The target is the regulatory protein MerR from Enterococcus.

Target sequence: MKINELAKLYDITAHTLRYYEKLGLITPDYDENGYRNYSYEHIEQLNTIRDLRYFDVSITEIADYLKQKEISKTKELLAFEIEALHQLISDSQKKNRTINRTCPVN

Starting minibinder sequence: SEEEYKRLNLRLFELFKRIMDELDRAGVDSKLAKVIMVLYVVYGIRAADAVEDALLSGVSDEEIRRRIRKLFSEAKEATREIDRMYREAQ

Predicted starting complex, target first:
Amino acid sequence: MKINELAKLYDITAHTLRYYEKLGLITPDYDENGYRNYSYEHIEQLNTIRDLRYFDVSITEIADYLKQKEISKTKELLAFEIEALHQLISDSQKKNRTINRTCPVN
Amino acid sequence: SEEEYKRLNLRLFELFKRIMDELDRAGVDSKLAKVIMVLYVVYGIRAADAVEDALLSGVSDEEIRRRIRKLFSEAKEATREIDRMYREAQ
Repeated sequence: MKINELAKLYDITAHTLRYYEKLGLITPDYDENGYRNYSYEHIEQLNTIRDLRYFDVSITEIADYLKQKEISKTKELLAFEIEALHQLISDSQKKNRTINRTCPVN
Repeated sequence: SEEEYKRLNLRLFELFKRIMDELDRAGVDSKLAKVIMVLYVVYGIRAADAVEDALLSGVSDEEIRRRIRKLFSEAKEATREIDRMYREAQ
């Protein structure tokens, strides 16, 4: 897919796609004529950028994530990160429980 | 097609926004909920059940829990279809 086709599909500008390339967020392939060519991988990266920006992830953090995404992650690493997440939630529940104690028996 | 792939990803994004709205109604801290939802974006279907469980642990209202479970069910279905389309395009 060419730069103008992708820009139109996502309702963004070709300038934005060139900016993402300059920042290393999306690195297209180049055809034999020197034109940018975008695949489904680059489309996935665009969706990821939109979603992470909605969740207040900075451009710098998104760039770091997309760079590291080329590195395979094991099932064990995911399990470790999920366990850390459960600990964060448990700590939050302890705060809420302190505020909302109305039944000391349970 | 790329348009179908874009539509599915947009649907998933709208489901994320609806989940955040329900969490806000439940009084879940918005910053914490966003951090947890980032794990769904980053790890996809593999994290979806754990993310759902983590977010629901902060929600006591049964009607809100039911609506969040339904939204996550729809999000997981969309995620599986997105993953299928990506694999087929490779």

All structures and binding effects described here are a model's predictions, and none is an experimental measurement.

The first mutant changes Tyr86 to Ile in the binder's fourth helix, where the tyrosine rests against the target's Tyr40, Glu41 and Glu44. By the model, it is less likely to bind than the starting design, which remains the parent sequence, the one on which each new mutation is made. No reliable bound structure emerges. A short, branched side chain probably cannot cover the surface that the ring does.

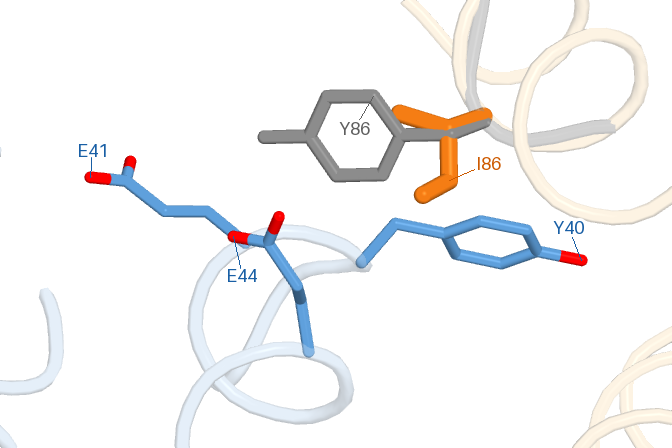
Tyr86 to Ile, laid onto the parent's pose, with the old side chain in gray, the new one in orange, and target residues Tyr40, Glu41 and Glu44 in blue. Throughout, dashed lines are the polar contacts of just the one model drawn; the text follows the consensus of the predictions, so the two can differ.

In the binder's first helix, Lys17 to Asn replaces a side chain that lies against the target's Tyr54. The model finds this mutant far less likely to bind and cannot place it with confidence. Lysine has a long hydrocarbon stem that can lie along an aromatic ring, and asparagine may be too short and polar to do the same.

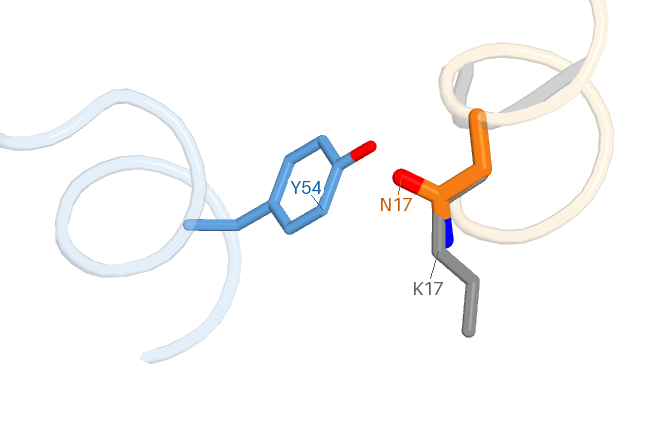
Lys17 to Asn, overlaid on the parent's pose beside the target's Tyr54.

Asn9 to Lys alters the same helix. The asparagine touches the target's Asn47 and hydrogen bonds to it, and also makes a backbone hydrogen bond to the target's Arg50. Predicted binding becomes much less likely, with no dependable picture of the complex. Lysine lacks the amide's ability to accept a hydrogen bond, and its positive charge may be unwelcome near Arg50.

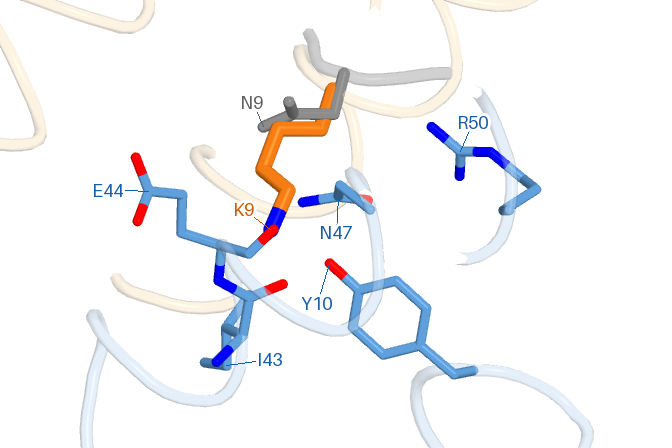
Asn9 to Lys, laid onto the parent's pose near target residues including Asn47 and Arg50.

Asn9 to Gln keeps the amide that meets the target's Asn47 and lengthens the side chain by one carbon. This mutant is also far less likely to bind, by the model, and its placement is uncertain. Together with the lysine result, that suggests the site depends on reach as well as chemistry.

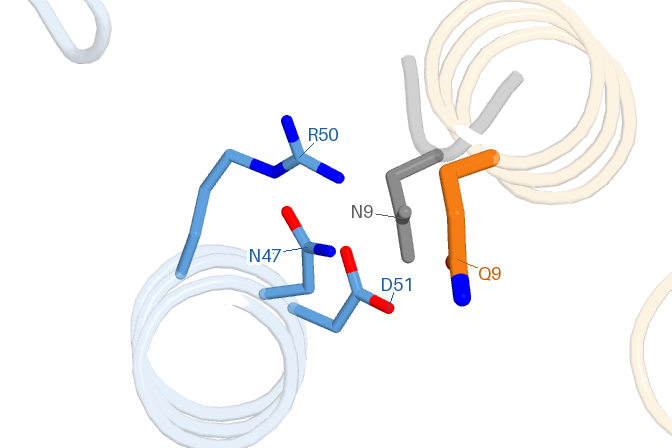
Asn9 to Gln, with the target's Asn47, Arg50 and Asp51.

Lys17 to Met puts a long, uncharged side chain where the binder's lysine meets the target's Tyr54. The model makes binding much less likely and settles on no convincing arrangement. Since neither asparagine nor methionine substitutes, length alone seems insufficient. Lysine's charge may matter too, perhaps through attraction to the aromatic ring.

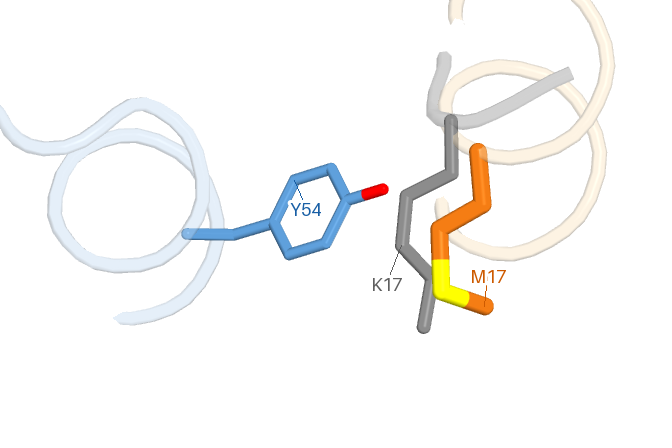
Lys17 to Met, next to the target's Tyr54.

On the binder's second helix, Tyr43 to Phe removes a hydroxyl group. The tyrosine contacts the target's Leu78 and Glu81 and hydrogen bonds to the glutamate. According to the model, the mutant is far less likely to bind. Its contacts cannot be read reliably, but phenylalanine keeps the ring, so the missing hydrogen bond is the natural suspect.

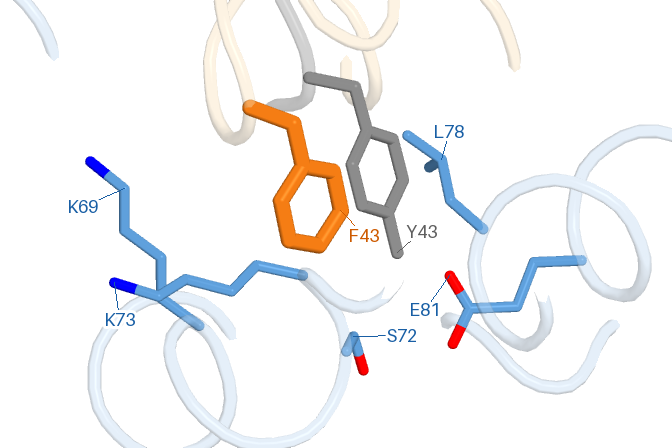
Tyr43 to Phe, among target residues Lys69, Ser72, Lys73, Leu78 and Glu81.

Lys34 to Tyr, also in the second helix, replaces a residue that leans on the target's Phe55 and forms a salt bridge with its Asp56. The modelled likelihood of binding falls sharply, and the binder has no well-defined position. Tyrosine could in principle sit against Phe55, but it offers Asp56 no positive charge, which may account for the loss.

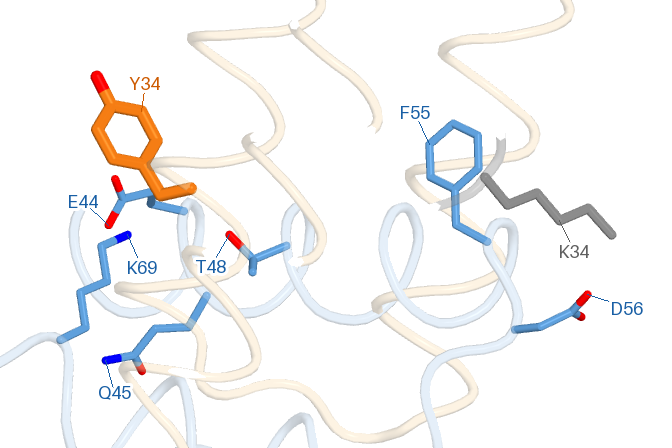
Lys34 to Tyr, overlaid on the parent's pose with target residues including Phe55 and Asp56.

Val38 to Ile adds one carbon to a second-helix residue nestled against the target's Leu52 and Phe55. The model judges this mutant much less likely to bind and gives no trustworthy complex. Both side chains are hydrophobic and branched, so the likeliest explanation is a snug site with little room to spare.

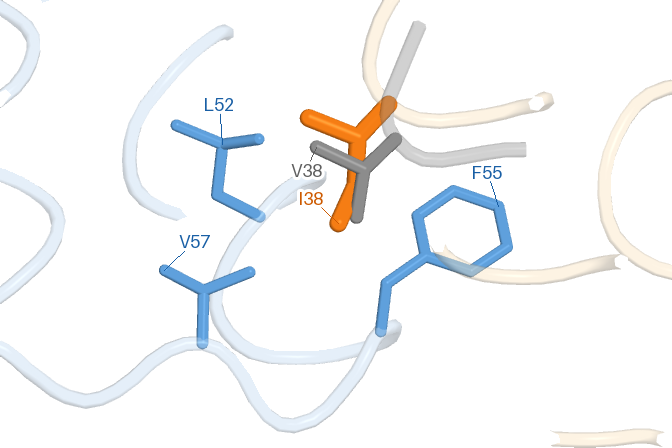
Val38 to Ile, with the target's Leu52, Phe55 and Val57.

Tyr86 to Trp brings a larger ring to the binder position that covers the target's Tyr40, Glu41 and Glu44. Binding is less likely, by the model. Tryptophan touches the same residues, so the contacts do not explain the drop. Tyrosine's shape or its hydroxyl may simply suit this partly acidic surface better.

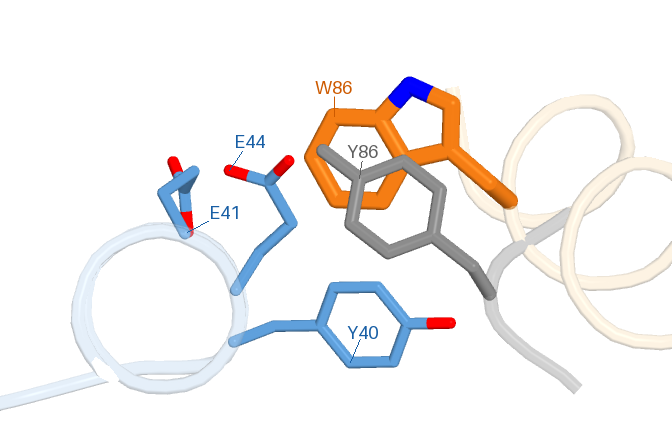
Tyr86 to Trp, beside target residues Tyr40, Glu41 and Glu44.

Leu32 to Arg changes a residue in the binder's second helix that has no consistent contact with the target. The mutant comes out far less likely to bind, and the model cannot say reliably where it sits. No lost contact accounts for this. One possibility is that exchanging a hydrophobic side chain for a charged one disturbs the binder's own packing.

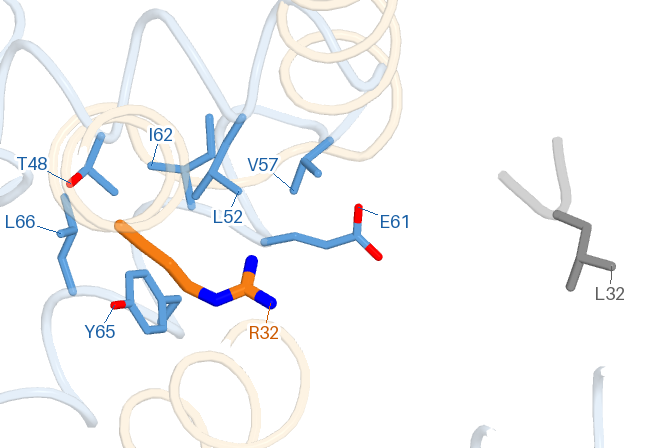
Leu32 to Arg, laid onto the parent's pose with target residues including Leu52, Val57 and Tyr65.

Back in the first helix, Tyr5 to His shrinks a ring that sits against the target's Tyr40 and Ile43. By the model, binding is much less likely, and the bound arrangement is unresolved. Histidine is smaller and more polar than tyrosine, so it probably makes a poorer partner for this largely hydrophobic pair.

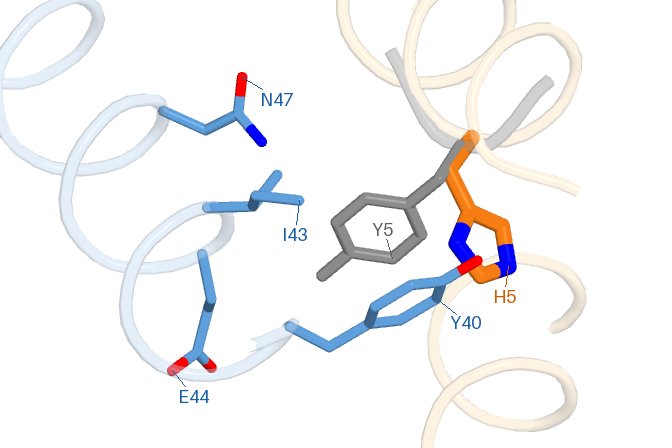
Tyr5 to His, overlaid on the parent's pose near the target's Tyr40, Ile43, Glu44 and Asn47.

Ala47 to Arg places a long, charged side chain in the binder's third helix, where the alanine makes no lasting contact with the target. This mutant is predicted to be far less likely to bind, so the starting design is still the parent sequence. With no clear complex to inspect, crowding or a misplaced charge is only a guess at the cause.

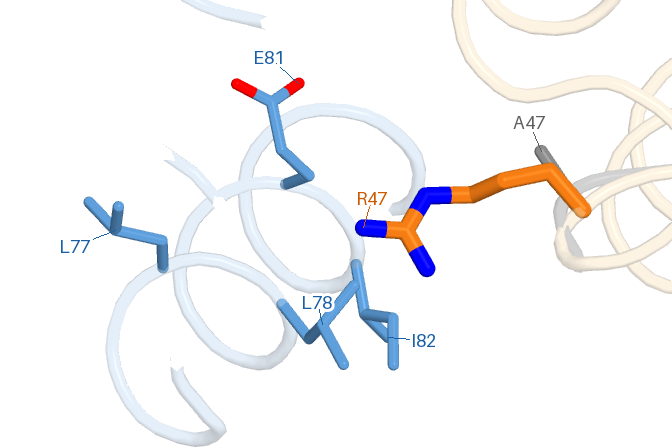
Ala47 to Arg, with target residues Leu77, Leu78, Glu81 and Ile82.

Val35 to Arg makes a similar exchange in the second helix, at a valine that also has no regular partner on the target. The model finds this mutant more likely to bind, and it becomes the parent sequence. The arginine only grazes the target's Tyr65, but the binder shifts: its Val38 now rests on Tyr65, while its Val42 gives up a backbone hydrogen bond to that residue. The benefit may come more from this reseating than from the arginine's own contact.

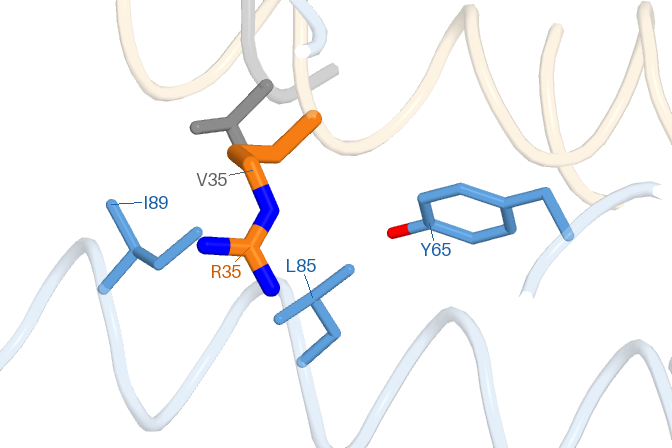
Val35 to Arg, with the target's Tyr65, Leu85 and Ile89.

With Arg35 in place, Ala89 to Ile enlarges a residue in the binder's fourth helix that touches the target's Tyr40. Binding is more likely, by the model, and the parent sequence now carries both mutations. Isoleucine keeps the Tyr40 contact and probably gives the ring more hydrophobic surface to lie against. Elsewhere, the binder's Phe16 regains contact with the target's Asp51, and the binder's Arg46 forms a hydrogen bond to the backbone of the target's Lys75.

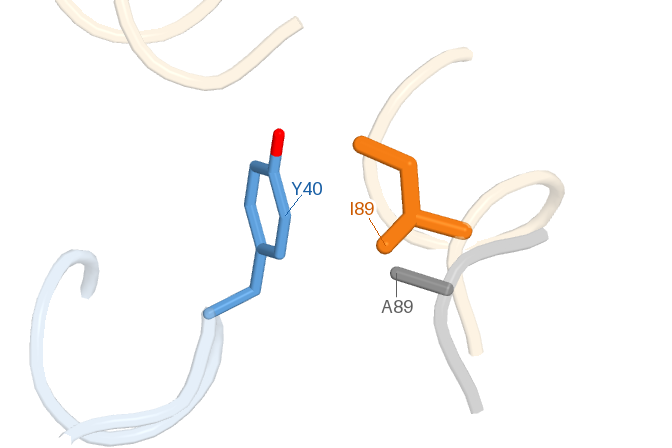
Ala89 to Ile, beside the target's Tyr40.

Ala54 to Ser adds a hydroxyl to a residue in the binder's third helix that just brushes the target's Ile89. Compared with the new parent sequence, the mutant is far less likely to bind in the model. The binder moves, leaving the serine in faint contact with the target's Gln93 and Asn96. The binder's Val38 trades target Tyr65 for Val57, its Val41 loses a backbone hydrogen bond to target Lys69, and its Val42 leaves target Gln68. A polar group here appears to favor a seating that loosens the second helix's hold.

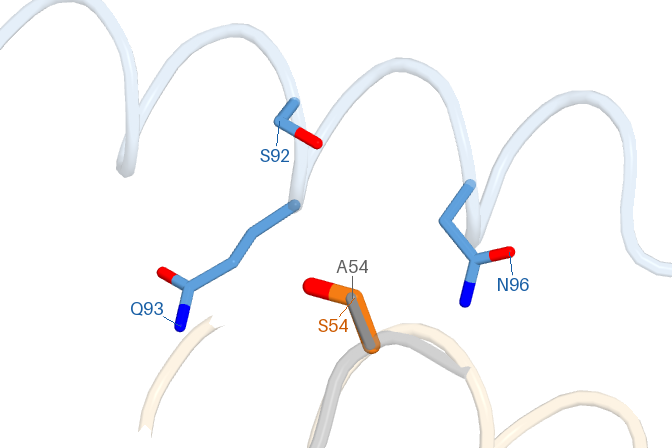
Ala54 to Ser, with the parent laid onto the mutant's pose near target residues Ser92, Gln93 and Asn96.

Ala54 to Leu puts a larger hydrophobic group at the same spot beside the target's Ile89. The model rates it less likely to bind than the parent sequence. Leucine does reach the target's Leu85, His86 and Ile89, and nearby binder residues pick up contacts with the target's Leu78 and Glu81. However, the binder's Val41 again loses its hydrogen bond to target Lys69, and its Val42 parts from target Gln68 and Lys69. Both replacements suggest that alanine lets the second helix stay seated, which seems to matter more than extra local packing.

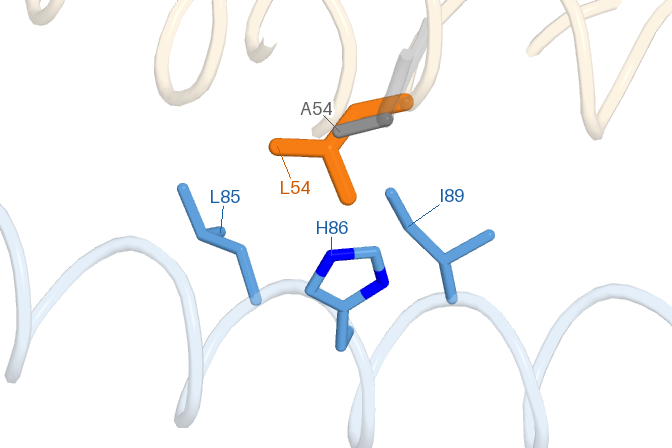
Ala54 to Leu, with the target's Leu85, His86 and Ile89.

Tyr86 to Arg offers a positive charge where the binder's ring lies across the target's Tyr40, Glu41 and Glu44. By the model, this mutant is much less likely to bind. Arginine forms a salt bridge with Glu44 but lets go of Tyr40 and Glu41, and the binder shifts. Its Tyr43 gains contacts with target Lys73 and Leu78, while its Ser1 and Glu2 lose their backbone hydrogen bonds to target Tyr40, and Glu2 leaves target Met1. A new charge pair apparently cannot make up for the tyrosine's fit.

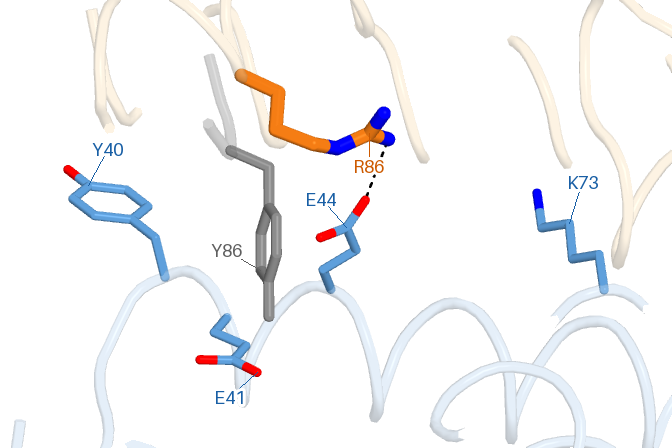
Tyr86 to Arg, with target residues Tyr40, Glu41, Glu44 and Lys73.

Ser57 to Asn lengthens a residue in the binder's third helix that lightly touches the target's Gln93. The predicted chance of binding goes down. Asparagine makes fuller contact with Gln93, but the binder's Ser1 loses its backbone hydrogen bond to the target's Tyr40. As with leucine at position 54, a local gain may come at a cost elsewhere.

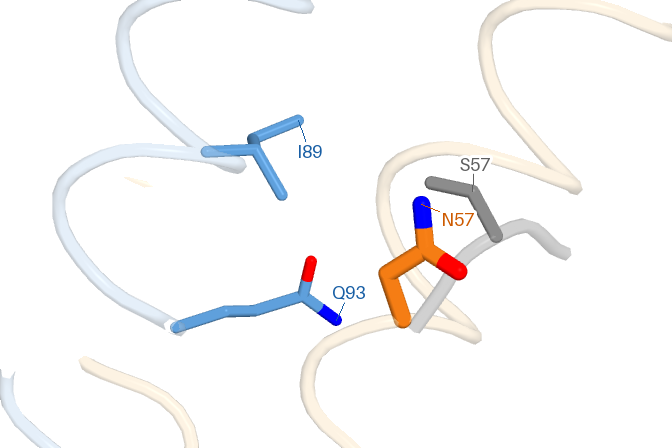
Ser57 to Asn, near the target's Ile89 and Gln93.

Ala47 to Ile puts a branched hydrophobic group in the binder's third helix, replacing an alanine that still has no stable target contact. The model finds binding far less likely and cannot place the mutant reliably. Contacts offer no explanation, but arginine and isoleucine both fare badly despite their different chemistry, which hints that this position needs to stay small.

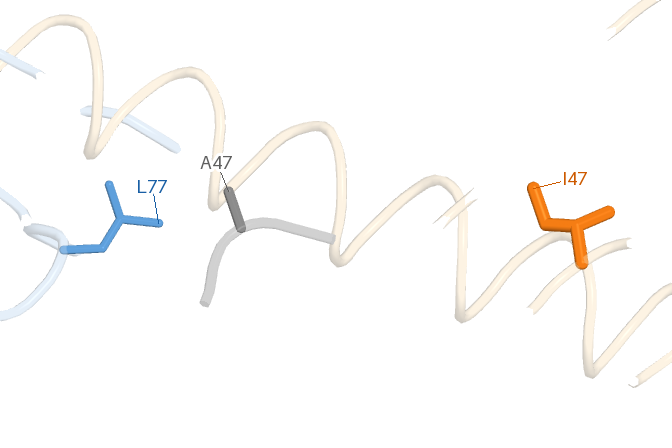
Ala47 to Ile, laid onto the parent's pose beside the target's Leu77.

The best design in the series carries Val35 to Arg and Ala89 to Ile. By the model, it is far more likely to bind than the starting design, and its interface is predicted with confidence.

Final sequence: SEEEYKRLNLRLFELFKRIMDELDRAGVDSKLAKRIMVLYVVYGIRAADAVEDALLSGVSDEEIRRRIRKLFSEAKEATREIDRMYREIQ

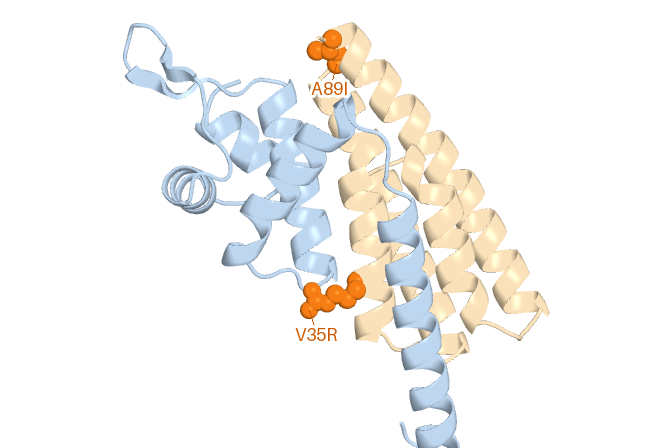
The whole final complex, with the target in pale blue, the binder in pale orange, and the side chains from Val35 to Arg and Ala89 to Ile as orange spheres.

The predictions favor a binder that covers the target's Leu52, Tyr54, Phe55 and Tyr65 with closely fitted hydrophobic side chains. The binder's Phe13, Phe16 and Met20 do this from the first helix, and Met37, Val38, Val41 and Val42 from the second. Of these, only Val38 is varied here, and it does not tolerate isoleucine's extra carbon. Around that core, the model prefers a short amide at binder position 9 for target Asn47, lysine at 17 for target Tyr54, and lysine at 34 for target Asp56. It also prefers tyrosine to phenylalanine at binder position 43 in the starting design, although in the final complex that ring sits against target Ser72 and Leu77 without its earlier hydrogen bond.

The target's Tyr40 anchors another patch, where the predictions favor tyrosines at binder positions 5 and 86 and isoleucine over alanine at 89. Arginine is favored at binder position 35, probably for its effect on how the binder sits, but not at 32, 47 or 86. The predictions also argue against enlarging the binder's Ala47, Ala54 or Ser57, and against adding a local contact at the expense of the hold on the target's Tyr40, Gln68 and Lys69.